The target was a DUF1801 domain-containing protein from the Terrabacteria group.

Target sequence: MTDQTGKQAVDAYIAAAPKEAQPLLRQLRKTIKAAAPEAEERMSYGMPHYAYKGRLVYFAVFKNHIGFYPAGYANKYPEVRRYLAGAGTLRFPLGEPLPVALIEKLVKTRVGENEAKAGSKDRSVRRSSIGRSGL

Starting nanobody, numbered sequentially along the chain: DVQLVESGGGLVQAGGSLRLSCAASGFTSDEYFMYWGRQAPGKGREWVSGILSGLDIAYYADSVKGRFTISRDNAKNTLYLQMNNLKPEDTALYYCARLDLLRGFREYWGQGTQVTVSS

Here is the predicted structure of the unmutated complex.
């Protein structure tokens, strides 16, 4: 498996999306990459997925919205509540602009959490969980 | 209550074909990833093929590309796996799984259907 395969798969995912969604998906991809420049881009569960010292975020396009996973941080960022759906999903409607500033904050918060978690694991944990991540 | 029921397994000679079905019932979410996995005796689970709801883009493990085709029938809420040019190494318990994106990636599993490929 190569890095080029993950990038190519995400390229293909966006190209296959409805034309009206493609600009929003490109903007979302750009926002995530800017907020997490060291993240690896790949496909998991049939959707774009970003990993950096663990799972960061996923997104997928549907008929009328983009799903963004995981949801969280509503106490820290109250605007999250506007987009909540189900037990762990944010939905960004296709008919309105993406909340780029919020998405950036969410991704950076996940990066910081993964960095903190990796520091605490450095001394006590071997590669015990690699086979359980994603597909 | 939710349920996934696989069918279509059996004994087949190498080079032959089988079509697996996975009937889903009781699910209310239309945002999901469904896939086929398999587990050969004495081996770990292997991901085989999947579809994300919405775009119907199919994904395949390298070991089955060109031989297996995944599809779904939304009206029947059924996932299919057409398996052609079967090989003895394809022998495994094949199971269907559904990942519910609206319920925090909660995953549901079927019981599996046995595929045995004789040489």
């Amino acid at each position: 498996m190569t890095d080029q395969t993950g990038k190519q798969a995400v390229d293909a995912y966006i190209a296959a999306a409805p034309k009206e969604a493609q600009p929003l998906l490109r903007q979302l991809r750009k926002t995530i990459k800017a907020a997490a420049p060291e993240a690896e881009e790949r496909m998991s569960y049939g959707m774009p997925h970003y990993a950096y010292k663990g799972r960061l975020v996923y997104f997928a396009v549907f008929k009328n919205h983009i799903g963004f996973y995981p949801a969280g941080y509503a106490n820290k960022y109250p605007e999250v509540r506007r987009y909540l759906a189900g037990a762990g999903t944010l939905r960004f409607p296709l008919g309105e602009p993406l909340p780029v500033a919020l998405i950036e904050k969410l991704v950076k918060t996940r990066v910081g959490e993964n960095e903190a978690k990796a520091g605490s694991k450095d001394r006590s944990v071997r590669r015990s969980s690699i086979g359980r991540s994603g597909l | 209550d939710v349920q996934l029921v696989e069918s279509g397994g059996g004994l087949v000679q190498a080079g032959g074909s089988l079509r697996l079905s996975c009937a889903a019932s009781g699910f209310t979410s239309d945002e999901y990833f469904m896939y086929w996995g398999r587990q050969a005796p004495g081996k770990g689970r292997e991901w085989v093929s999947g579809i994300l709801s919405g775009l119907d883009i199919a994904y395949y493990a390298d070991s089955v590309k060109g031989r297996f085709t995944i599809s779904r029938d939304n009206a029947k809420n059924t996932l299919y796996l057409q398996m052609n040019n079967l090989k003895p190494e394809d022998t495994a318990l094949y199971y269907c799984a559904r990942l519910d994106l609206l319920r925090g990636f909660r995953e549901y599993w079927g019981q599996g259907t046995q595929v045995t490929v004789s040489s």

Every structure and binding outcome here was predicted, and none was measured.

The first mutant was S29D/F33I/L55T. In the nanobody, S29 had no steady partner, F33 lay against target Y45 and G46, and L55 against target Y13, A17 and V61. Computed binding went down. I33 reached target Y45 and M47, but T55 only grazed target V61, so lost hydrophobic packing may have contributed.

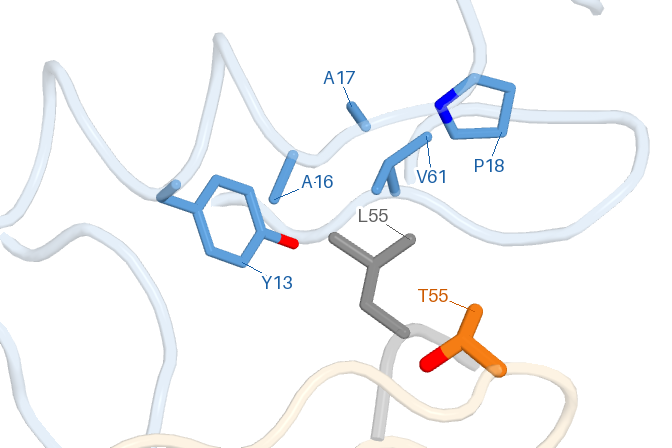
L55T beside target Y13, A17 and V61, with the old side chain gray, the new one orange and target residues blue. Each close-up shows one of several predicted models, with close polar atoms joined by dashes; the text follows the consensus of the predictions, so the two can differ.

E31D/I57M/L102D altered all three CDRs. E31 had touched target F62, hydrogen-bonded to H65 and formed a salt bridge with R91; I57 had brushed target Y13 and A16; L102 had met target A85, A87 and T89. The mutant ranked worse. D31 kept those partners, M57 packed more fully and D102 paired with target R91, so the contacts did not explain the loss.

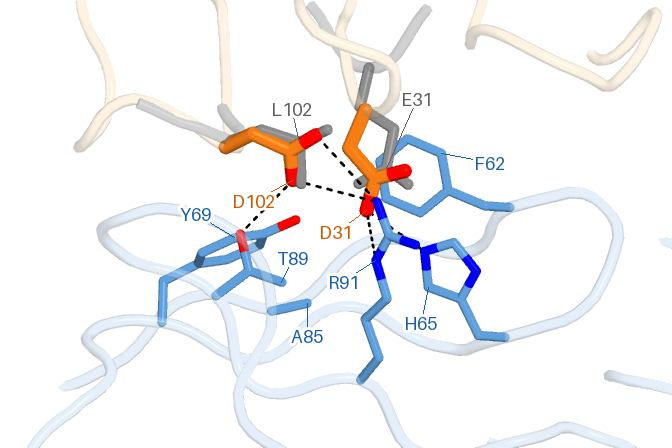
L102D and E31D with target F62, H65, T89 and R91.

F33M/Y35F/L55Y changed F33 and L55, beside target Y45 and V61 respectively, and Y35, which skimmed target L135. It came out behind in the prediction. M33 held the old contacts and F35 met target Y45, while Y55 left target Y13 and A17 for P18, F62 and K63, perhaps a poor trade.

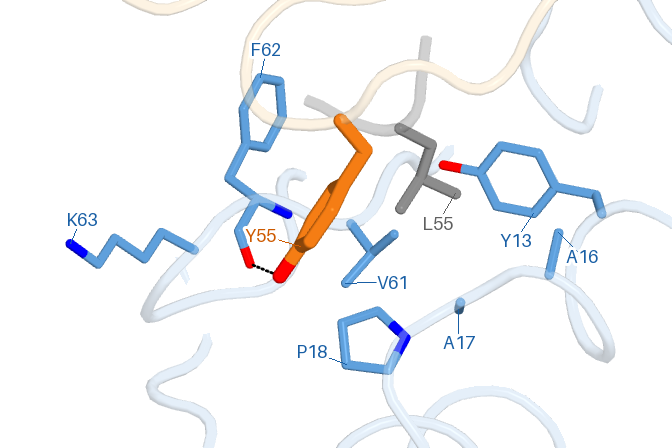
L55Y among target Y13, P18, V61, F62 and K63.

E31N/G54I/F105M replaced the acid paired with target R91, a glycine near target F62, and a ring set among target Y45, M47, Y58 and Y69. Computed binding fell sharply. No reliable complex emerged, and no single substitution could be blamed.

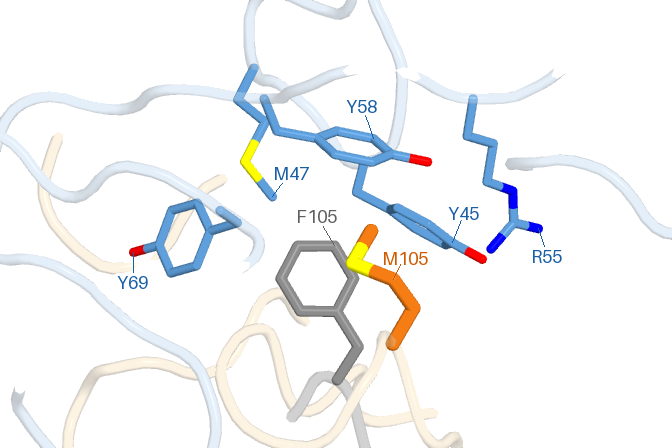
F105M overlaid on the parent pose, with target Y45, M47, Y58 and Y69.

G54D alone changed the CDR2 glycine that grazed target F62. It was computed to be strongly unfavorable. The nanobody could not be placed with confidence, suggesting that this parent sequence accommodated the acid poorly.

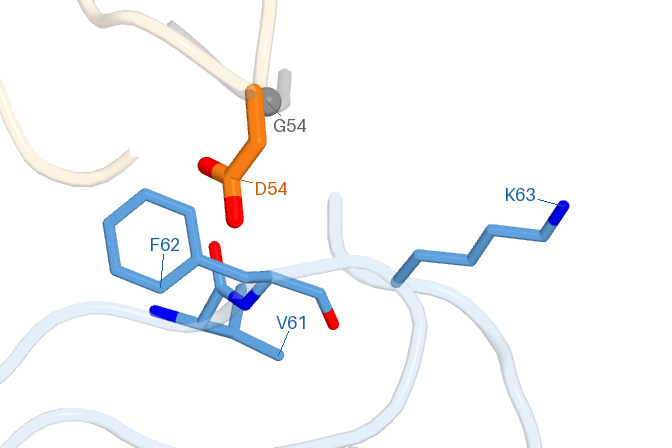
G54D overlaid on the parent pose, with target V61, F62 and K63.

E31H/L52Y/L99M replaced the partner of target R91 and two leucines, L52 on target Y13 and G46 and L99 on target Y45. It ranked far worse. The binding mode became uncertain, leaving lost charge and added bulk as guesses.

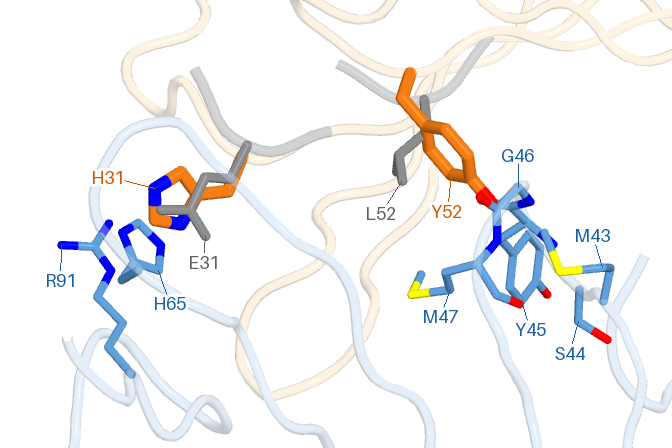
E31H and L52Y overlaid on the parent pose, with target Y45, G46, H65 and R91.

E31D by itself shortened the acid facing target F62, H65 and R91. Computed binding dropped steeply. All those contacts survived, and L55 added target P18, so the cause was not apparent.

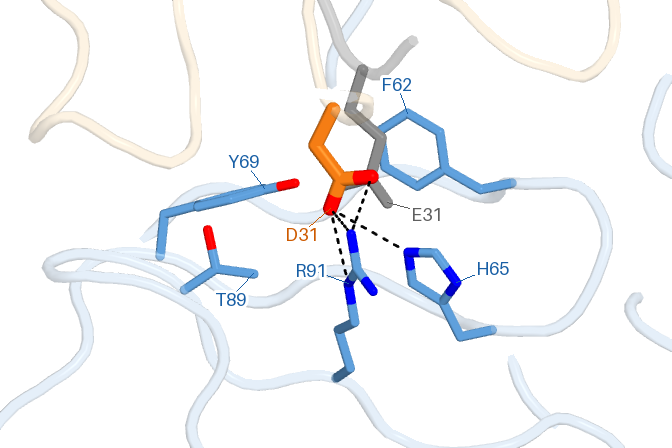
E31D with target F62, H65 and R91.

E31D/F33I/L102G combined that change with smaller residues where F33 met target Y45 and G46 and L102 met target A85 and T89. It came out behind in the prediction. The pose shifted, I33 touched only target M47, and G102 made glancing contacts. Nanobody Y59 and L101 lost hydrogen bonds to the target, plausibly part of the cost.

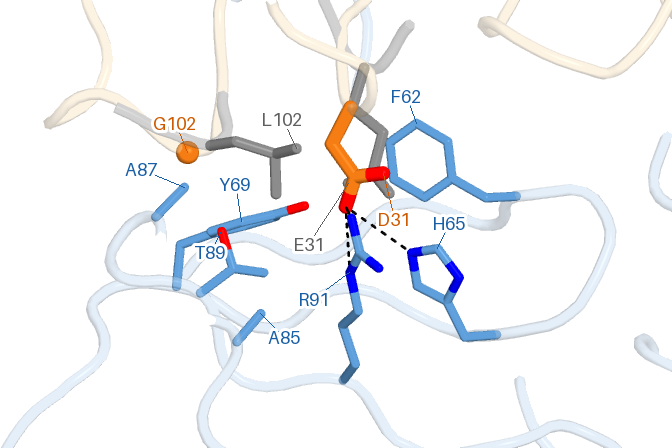
E31D and L102G with target H65, A85, T89 and R91.

In I57M/A58K/L102D, the old isoleucine had brushed target Y13 and A16, the alanine had no steady partner, and the leucine had rested on target A85 and T89. Computed binding went up, and this became the parent sequence. M57 settled onto target Y13 and A16, K58 stayed free, and the D102 backbone bonded to target G88 as well as A87. Better packing and loop pairing may both have helped, though neither was isolated.

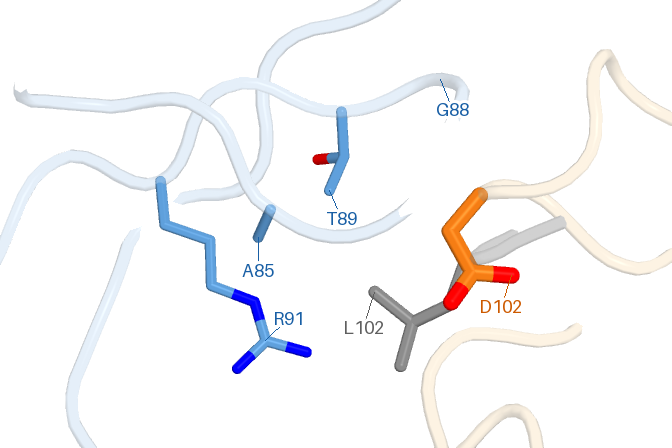
L102D with target A85, G88, T89 and R91.

E31D/G54D/F105M followed, at the acid bridging to target R91, the glycine beside target F62, and the ring among target Y45, M47, Y58 and Y69. It ranked better and was carried forward. In a shifted pose, D31 kept the salt bridge, D54 lay against target F62 and K63 and bonded to the latter's backbone, and M105 retained target M47, Y58 and Y69. F33 moved onto target M47 and A60. E31D and G54D had each ranked far worse alone in the starting sequence, so their effects apparently depended on the surrounding substitutions.

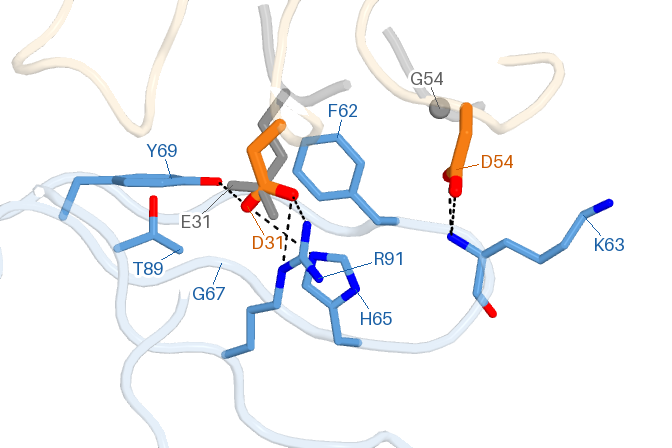
E31D and G54D with target F62, K63, H65, Y69 and R91.

D31E/M57R/D102L changed D31, bonded to target H65, Y69 and R91; M57, on target Y13, A16, A17 and V61; and D102, now only loosely touching the target loop around A87. Computed binding went far down. The pose moved, E31 lost the hydrogen bonds to target H65 and Y69, and R57 retained only target V61. Arginine probably suited that nonpolar patch poorly, though the reversions could also have been responsible.

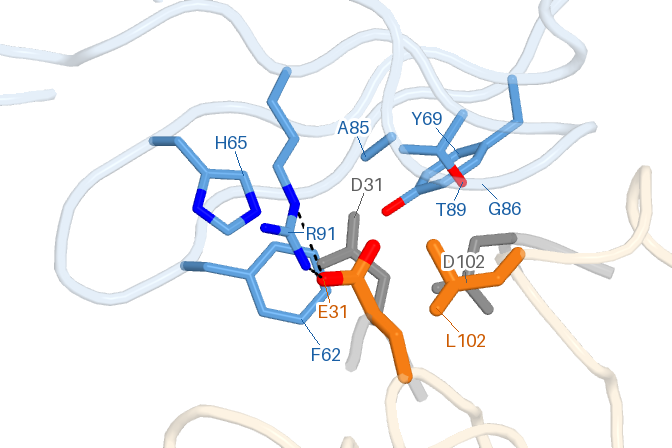
D31E and D102L with target H65, Y69, A85 and R91.

D102Q replaced only the aspartate that skimmed target Y69, G86, A87 and T89. It was computed to be very unfavorable. Q102 made backbone bonds to target A87 and G88, but nanobody Y35 and S53 lost their bonds to the target backbone. A short acid near target R91 may have mattered more than its sparse contacts implied.

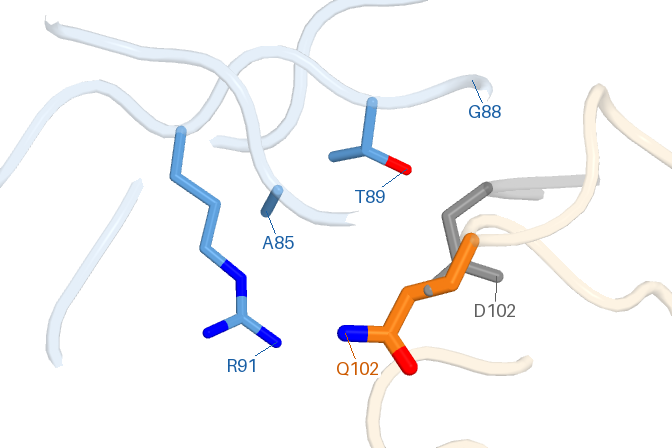
D102Q with target A85, G88, T89 and R91.

F33L/D54G/L99Y altered F33 on target M47 and A60, D54 on target F62 and K63, and L99 on target Y45. The mutant came out far behind in the prediction. With no dependable pose, the three effects could not be separated.

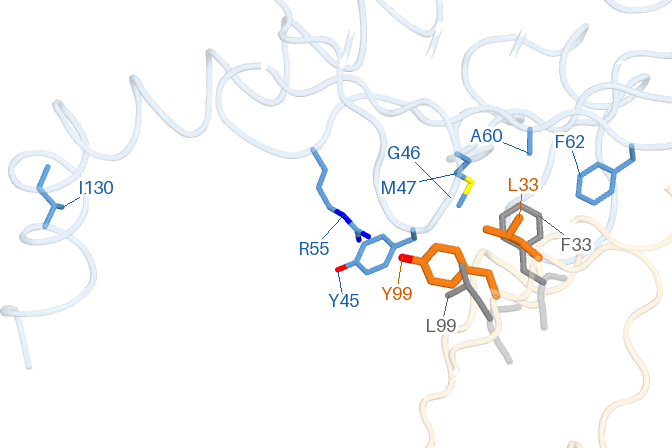
F33L and L99Y with target Y45, M47 and A60.

D54G/L99R/D102L changed the residues facing target K63, Y45 and the A87 loop, respectively. It ranked much worse. R99 still touched target Y45 and L102 regained target A85 and T89, but G54 made no lasting contact. Removing two acids while adding a positive charge may have been costly against a site bearing K63 and R91.

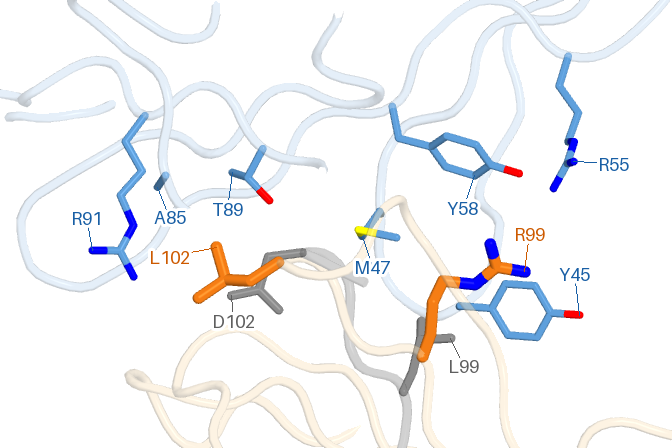
D102L and L99R with target Y45, A85, T89 and R91.

D31E/D102L/M105F restored starting residues where D31 paired with target R91, D102 bordered target A87, and M105 met target M47, Y58 and Y69. Computed binding went down markedly. E31 and F105 kept the same partners and L102 gained packing, yet Y35 and S53 again lost their bonds to the target backbone. Losing D102 was a plausible cause, given D102Q.

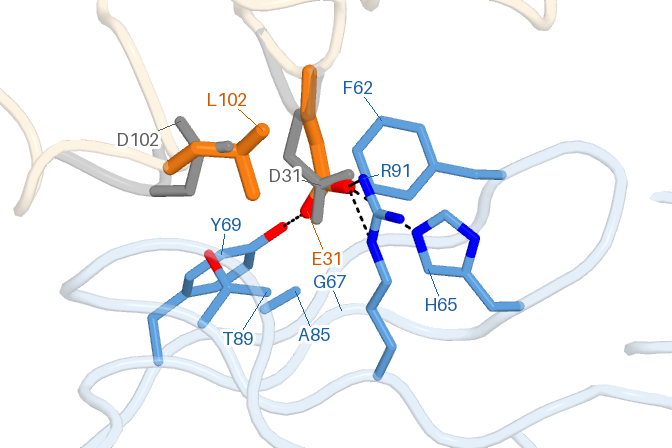
D31E and D102L with target F62, H65, T89 and R91.

E107M replaced a CDR3 glutamate that had scarcely reached target Y45. It was computed to be favorable and joined the parent sequence. M107 lay against target Y45 and I130, where a flexible nonpolar chain probably fitted better than a carboxylate, which is costly to bury.

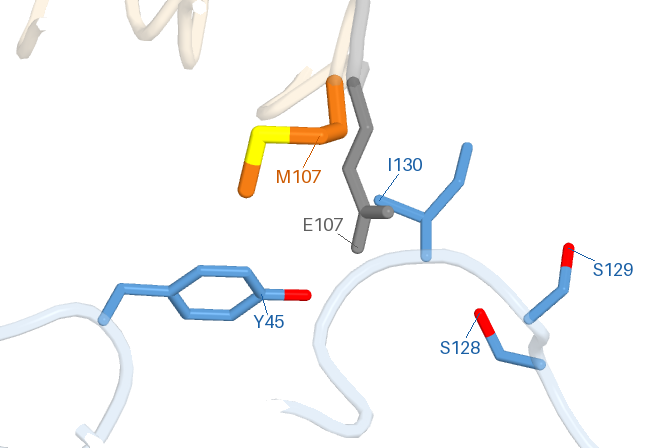
E107M with target Y45 and I130.

S53G removed the CDR2 hydroxyl bonded to the backbone of target V61. The mutant ranked worse. G53 merely brushed target F62, and nanobody D31 and L101 lost bonds to target H65 and T89, suggesting that the serine steadied more than its own loop.

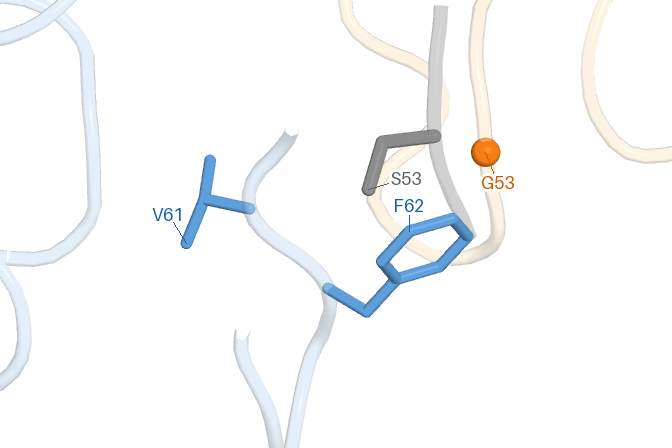
S53G with target V61 and F62.

S29D/F33I/L55T then recurred on the current parent sequence, where S29 was still free, F33 touched target M47, A60 and F62, and L55 touched target P18, V61, F62 and K63. Computed binding fell a long way. D29 found no partner, I33 kept only target M47 and T55 only target F62, so the smaller side chains likely gave up too much packing.

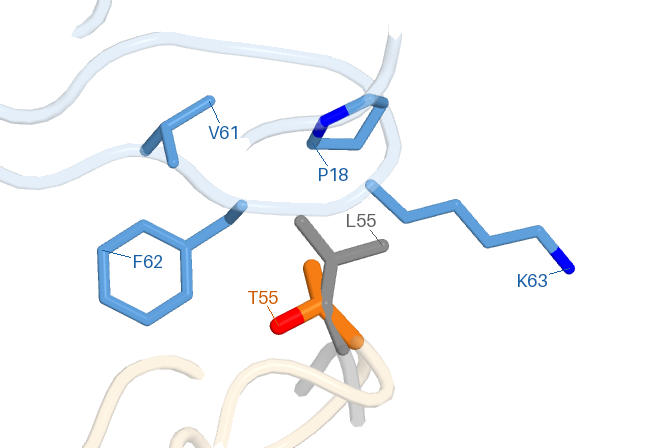
L55T with target P18, V61, F62 and K63.

The best design overall carried E31D/G54D/I57M/A58K/L102D/F105M/E107M and ranked far better than the start, with a confidently predicted interface.

Its sequence: DVQLVESGGGLVQAGGSLRLSCAASGFTSDDYFMYWGRQAPGKGREWVSGILSDLDMKYYADSVKGRFTISRDNAKNTLYLQMNNLKPEDTALYYCARLDLDRGMRMYWGQGTQVTVSS

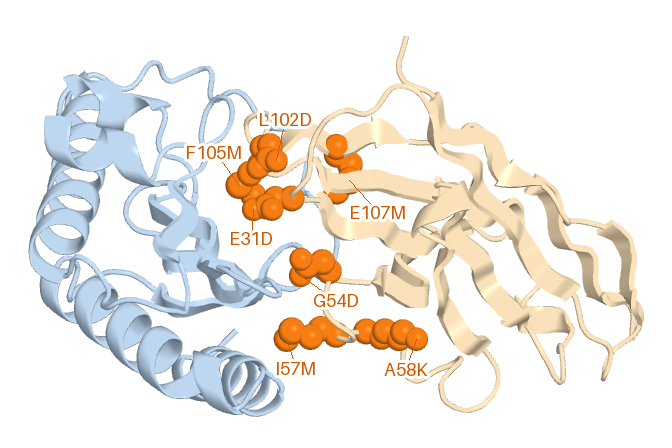
The whole final complex, with the target pale blue, the nanobody pale orange and side chains that differ from the start as orange spheres.

The predictions favored substantial nonpolar side chains across this site: F33 on target M47, A60 and F62; L55 and M57 from target V61 toward P18 and Y13; and L99, L101, M105 and M107 over target Y45, M47, Y58 and Y69. They also favored short polar residues, with D31 and D102 paired with target R91, and S53 and D54 bonded to the backbone of target V61 and K63. D31 and D54 came out ahead only in combination with other substitutions. Once that arrangement was in place, the predictions argued against replacing D102, removing the S53 hydroxyl, or shrinking F33 and L55 together.